The target is the CRISPR-associated endoribonuclease Cas2 from Desulfovibrio.

Target sequence: MDGHYLVLYDIADNRRLARAASIVLDYGVRVQRSVYEVYLTQHTLQVLQCRLAAVIDPEEDGVKIFPLCESCAGRRRACGATLPQASEPLPWTVI

Starting nanobody, numbered sequentially rather than by an antibody scheme: EVQLVESGGGLVQAGGSLRLSCVASGINIEGLPLAWYRQPPGNERDWVATILNDVLAYADSVKGRFTVSRDNAKNTLYLQMNSLEPEDTATYYCWDFNNRIWGQGTLVTVSS

Predicted complex (target, then binder):
């Protein structure tokens, strides 16, 4: 069963930042600069974590991942310029 | 206090094998994302391998030669290094992503 997650990172180098963005975009949508929403199984989330680990600098960069329950997702709010919010994926979404 | 202690490094001939260990204390490693890095002499620290539960990832330079594993009962992370080459010469470190802790390192020297 897929879970809904927020993926956030803080990356100090532009080249690593671009590589990290490219990786996470394979899994979900950008909702703010360096902030993404993804819908993934636990196994696929672990694959995403390992791919990010391969490109970040462990001393300068950081990645955080938070589960986003259905109740919390329904209470999301926005102000100012925003990116599109992630919607629930179709059962057969091809990415 | 969280500590990681590496061991198993040494001098080995090219083509040889070594098994590195990283013993953790102050935490239970089960379910934690852990990694091996290495720092060749005079160079930056490079990623080698990551383990998270049953998901494994390896740097291209070590794929097929190195295997990362863990023994939760011994609270120990391992790196099995086979078909060693002189460019594998480095100080090897284990890394705990969650606690952001390095071990002290263990030196591996591969002679030609």

All structures and binding effects described here are computed, not measured.

The first candidate makes the edits L52Y and R100L in the starting nanobody and is a far poorer predicted binder. Before the edits, L52 in CDR2 rests against target Q46 and Q49 on a helix, while R100 in CDR3 hydrogen-bonds to the backbone of target P58 and E59 in a loop. Afterwards the nanobody cannot be placed reliably on the target. A leucine side chain cannot form those hydrogen bonds, and tyrosine may be too bulky for the helix face, but the two effects cannot be separated.

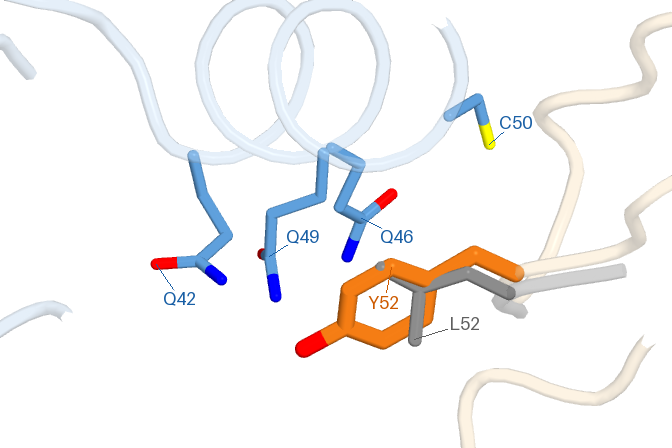
L52Y beside target Q42, Q46, Q49 and C50, with the old side chain in gray, the new one in orange and target residues in blue. Dashes in these pictures mark polar contacts in a single prediction; the text goes by what most predictions agree on, which may be fewer bonds.

Pairing L52P with R100L is predicted to impair binding severely. Again no dependable bound structure emerges. Proline shortens the side chain that meets target Q46 and Q49 and may distort CDR2, though the shared R100L could account for both results. The starting sequence remains the working design.

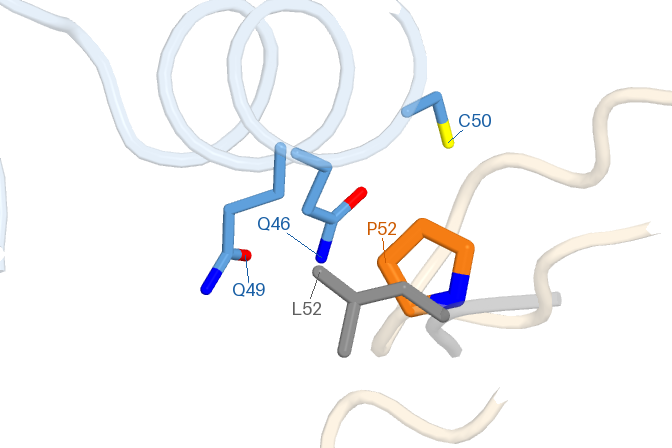
L52P with target Q46, Q49 and C50.

T50V on its own is expected to reduce affinity sharply. The CDR2 threonine only grazes target C50 and A53, and the valine version has no trustworthy pose. Swapping a hydroxyl for a methyl hardly changes the residue's size, and the contacts do not explain so large a loss.

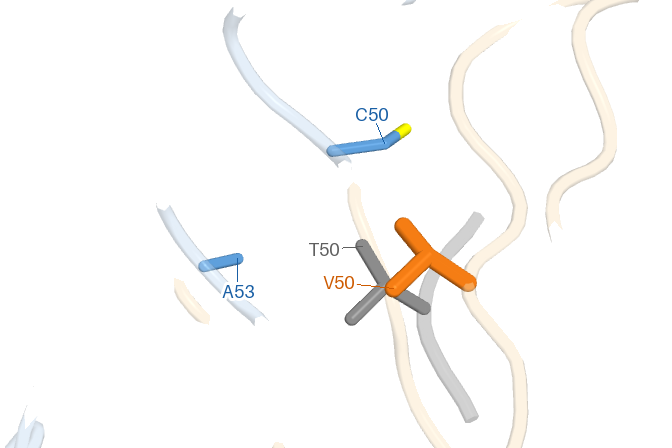
T50V with target C50 and A53.

T50V together with W95L is predicted to improve binding. V50 now sits against target C50. In CDR3, L95 keeps the contact that tryptophan makes with target P58, and nearby binder F97 gains a contact with that same proline. The smaller residue at 95 may let the nanobody settle so that both V50 and F97 meet nonpolar surface. W95L turns the T50V result around, although it is not tried alone. Both edits enter the working design.

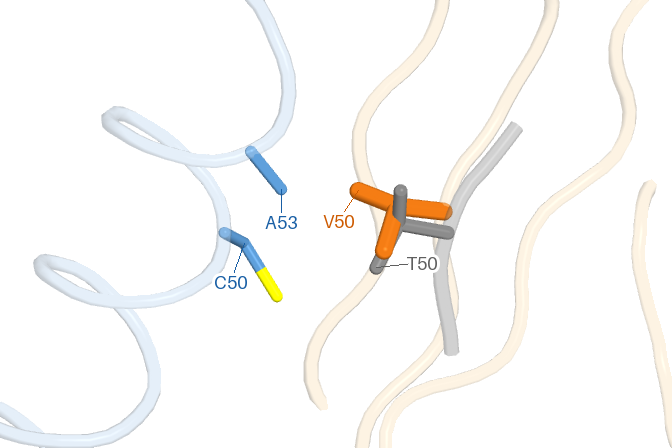
T50V, in the candidate that also carries W95L, with target C50 and A53.

With A57L, the nanobody is a better predicted binder. Alanine at this CDR2 position scarcely reaches target C50, whereas leucine lies against both C50 and R51 of the target helix. The longer side chain plausibly covers surface that alanine leaves open, since cysteine and the carbon stem of arginine both make good nonpolar partners. The edit is carried forward.

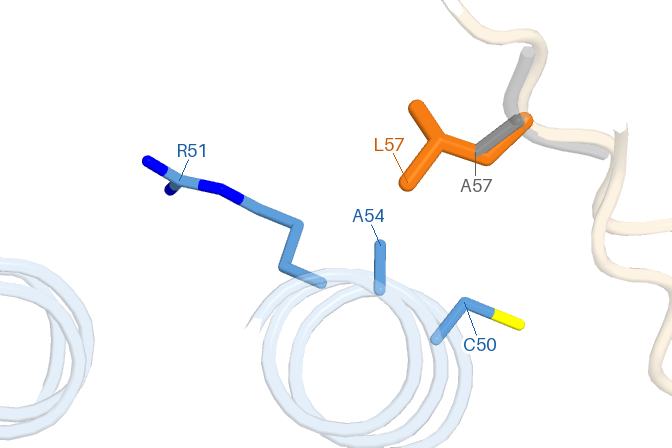
A57L with target C50, R51 and A54.

The CDR2 pair N53R and D54S is predicted to be very harmful. In the working design, N53 leans on target Q46, and D54 brushes target H43 and Q46. The edited nanobody has no reliable placement, so its contacts are unknown. Adding a positive charge and removing a negative one may disturb this turn, but neither edit can be singled out.

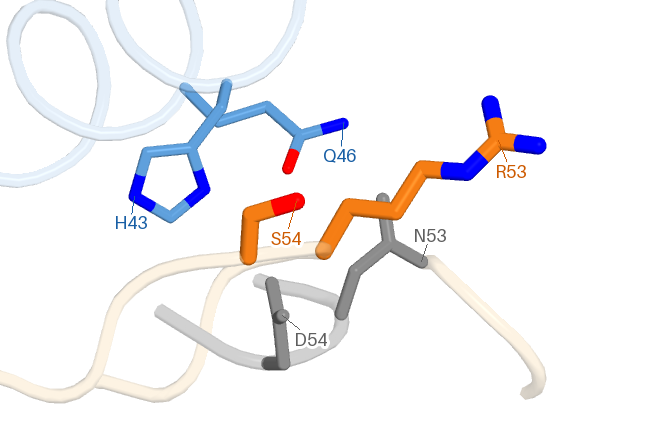
N53R and D54S laid onto the working design's pose, with target H43 and Q46.

D54G alone is expected to reduce affinity greatly. The aspartate's faint contacts with target H43 and Q46 give way to no lasting contact, while binder V50 picks up target A53. Such small interface changes hardly account for the outcome. One inference, consistent with the serine candidate too, is that D54 matters through its charge or by shaping the CDR2 turn.

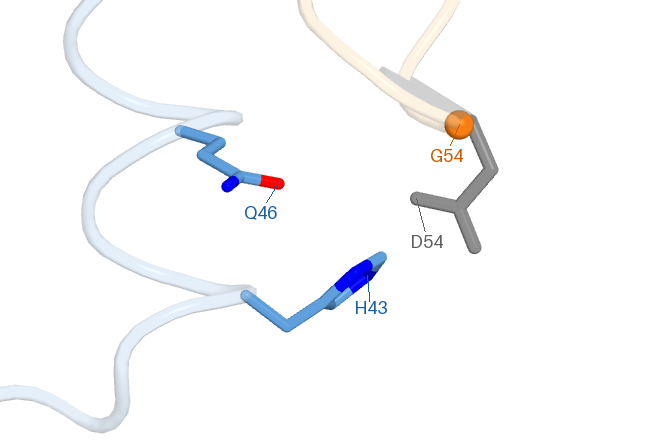
D54G with target H43 and Q46.

Combining P33M and L56T is expected to enhance affinity. P33 in CDR1 has no persistent contact with the target, but methionine reaches target Q49 and A53. Binder position 56 stays out of steady contact as either leucine or threonine. Elsewhere, F97 gains target I56, and R100 now lies against target P58 and E59. A flexible, nonpolar methionine covering more of the helix is the visible explanation, but an indirect contribution from L56T cannot be excluded. Both edits join the working design.

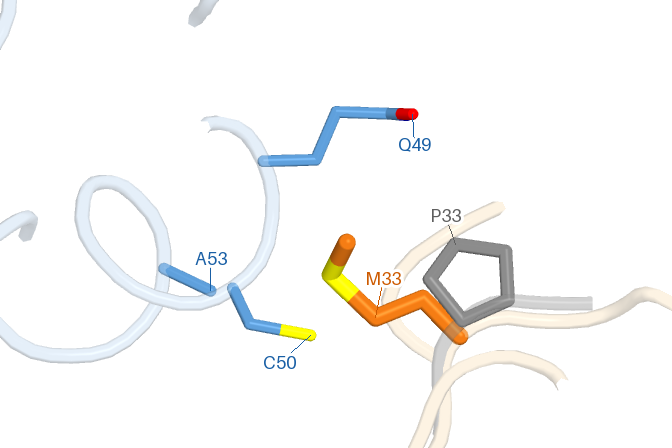
P33M with target Q49, C50 and A53.

The candidate carrying L52R and L57F is a much poorer predicted binder. R52 trades leucine's packing against target Q46 and Q49 for a hydrogen bond to Q49. F57 keeps target R51 but shifts from C50 to A54 along the helix, and binder R100 loses target P58. The hydrogen bond may be poor compensation for lost packing, or the rigid ring may fit badly.

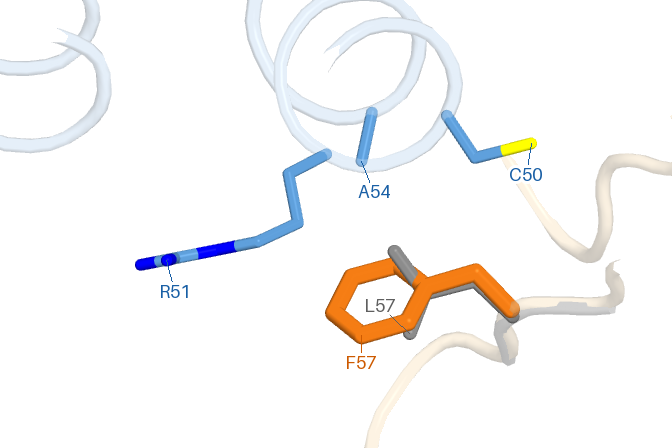
L57F with target C50, R51 and A54.

L57E is predicted to be harmless, leaving binding about the same. Glutamate keeps the contact with target C50 but not with R51, and binder R100 again loses target P58. No salt bridge to target R51 appears despite the opposite charges. The carbon portion of glutamate may do enough of leucine's job. With nothing gained, the working design keeps L57.

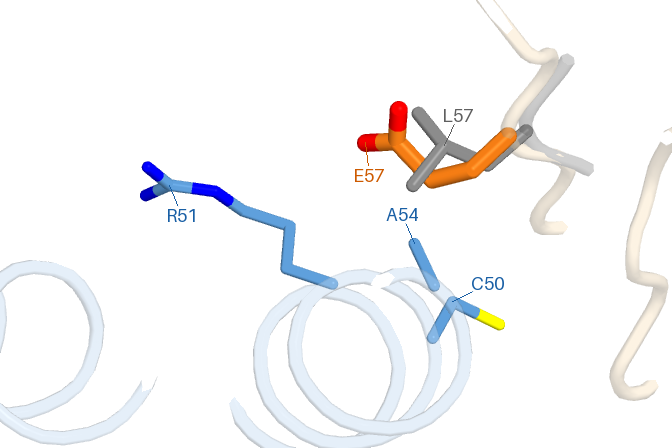
L57E with target C50, R51 and A54.

Introducing L52P and L95R is predicted to impair binding greatly. The two leucines normally meet different parts of the target, L52 at Q46 and Q49 and L95 at P58, and the variant yields no credible complex. Proline may strain CDR2, and arginine brings a long, charged side chain to a nonpolar contact. Either could be responsible.

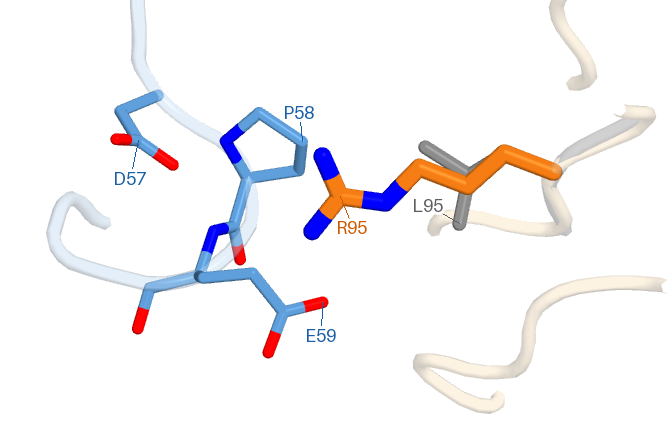
L95R laid onto the working design's pose, with target D57, P58 and E59.

V55I is expected to leave affinity essentially unchanged. Isoleucine retains this CDR2 residue's contacts with target Q46, V47 and C50 and adds H43. Binder M33 and L52 also gain target C50, but N53 loses target Q46 and R100 loses target P58. The extra carbon seems to redistribute packing without a net benefit, and the edit is not kept.

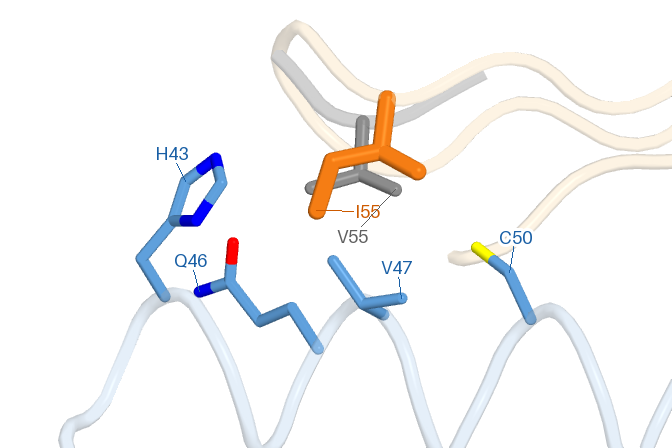
V55I with target H43, Q46, V47 and C50.

N53R with L95W, which restores the original tryptophan, gives about as good a predicted binder as the working design. R53 contacts target Q46 as asparagine does, and W95 contacts target P58 as leucine does, while binder R100 loses its packing against target P58 and E59. Arginine is thus tolerable at 53 here, which points toward D54S in the earlier pair. Leucine at 95 also looks dispensable in this setting, unless the two edits offset each other. Neither is adopted.

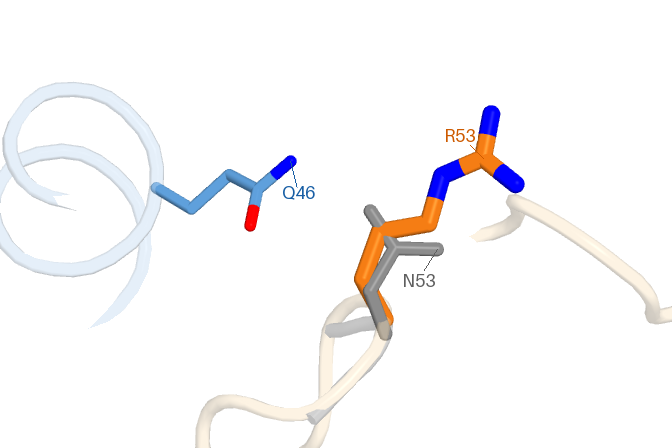
N53R with target Q46.

Together, L52V and L95N are predicted to be harmful. V52 keeps target Q46 and Q49 and adds C50, and binder V50 gains target A53. At the loop, however, N95 only skims target P58, and R100 no longer packs against target P58 or E59. The lost contacts suggest that a small polar residue at 95 is a weak partner for the proline ring, though L52V may share the cost.

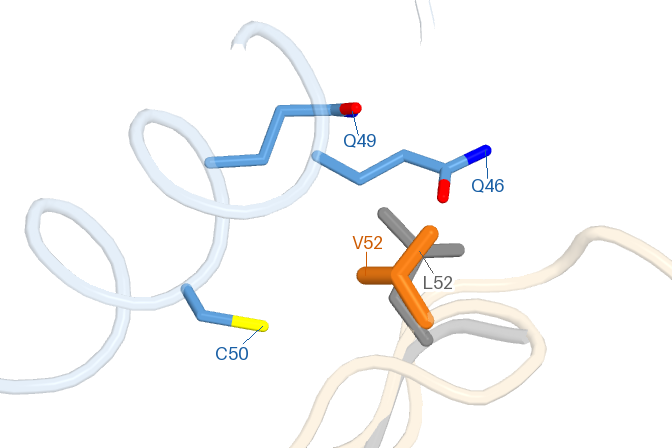
L52V with target Q46, Q49 and C50.

V55M plus L57Q makes a poorer predicted binder. M55 keeps target Q46, V47 and C50 and extends to H43, while Q57 meets target C50 and R51 just as leucine does. The contacts do not explain the decline, and touching more of the target evidently need not improve the prediction.

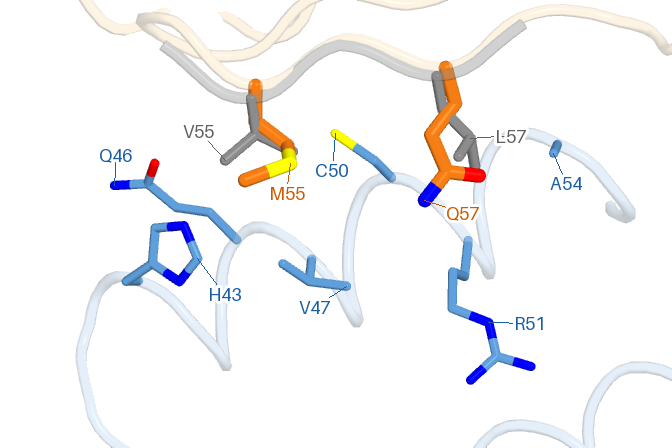
V55M and L57Q with target H43, Q46, V47, C50, R51 and A54.

The edits L52R and N53L are expected to reduce affinity. L53 preserves asparagine's contact with target Q46, but R52 makes only glancing contact with target Q46, Q49 and C50, where leucine fits against both glutamines. Both candidates containing R52 lose this packing, suggesting that a long, charged side chain suits the spot poorly, although neither isolates the edit.

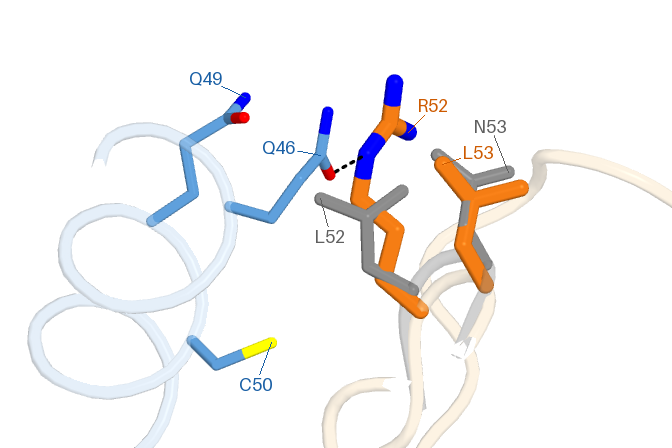
L52R and N53L with target Q46, Q49 and C50.

In CDR3, F97D with R100K is predicted to impair binding. F97 spans target A53, I56 and P58, whereas aspartate barely reaches A53 and P58. R100 lies along target P58 and E59, whereas lysine just brushes P58. Binder M33 gains target C50, but this does not make up the difference. Replacing an aromatic ring with a short acid at a nonpolar patch is a likely cost, and lysine may add to it despite keeping the positive charge.

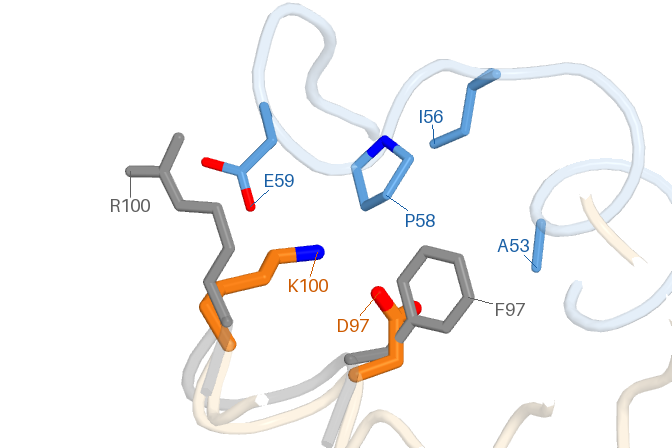
F97D and R100K with target A53, I56, P58 and E59.

The best design overall is the working design carrying P33M, T50V, L56T, A57L and W95L. It is a far better predicted binder than the starting nanobody, and its interface is modelled with confidence.

Final sequence: EVQLVESGGGLVQAGGSLRLSCVASGINIEGLMLAWYRQPPGNERDWVAVILNDVTLYADSVKGRFTVSRDNAKNTLYLQMNSLEPEDTATYYCLDFNNRIWGQGTLVTVSS

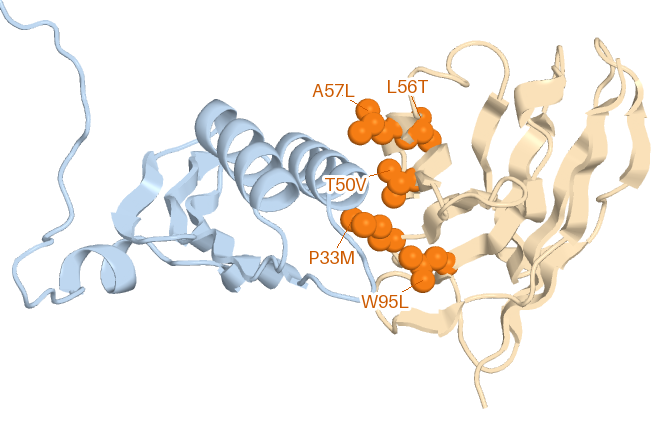
The whole final complex, with the target in pale blue, the binder in pale orange and side chains that differ from the start as orange spheres.

The predictions favor a binder that covers both the target helix from Q46 to A54 and the following loop, mostly with nonpolar side chains. On the helix, binder V50, V55 and L57 gather around target C50, L52 lies against target Q46 and Q49, M33 reaches target Q49 and A53, and framework W47 covers target A54. Medium-sized nonpolar residues suit the CDR positions here, with some latitude: isoleucine is tolerated at 55, and glutamate at 57, where reaching target C50 may matter more than being wholly nonpolar. Binder position 53 can meet target Q46 with asparagine or, in one combination, arginine.

At the loop, the predictions favor surrounding target P58 with binder Y37, F97, W102 and a hydrophobic residue at 95, either leucine or, in the right context, tryptophan. Binder R100 packs along target P58 and E59, and W102 hydrogen-bonds to E59.

The predictions argue against removing binder D54, slight as its contacts are, and against making T50V alone in the starting sequence. On the weaker evidence of paired edits, they also disfavor replacing L52 or R100 and putting polar or charged residues at 95 or 97.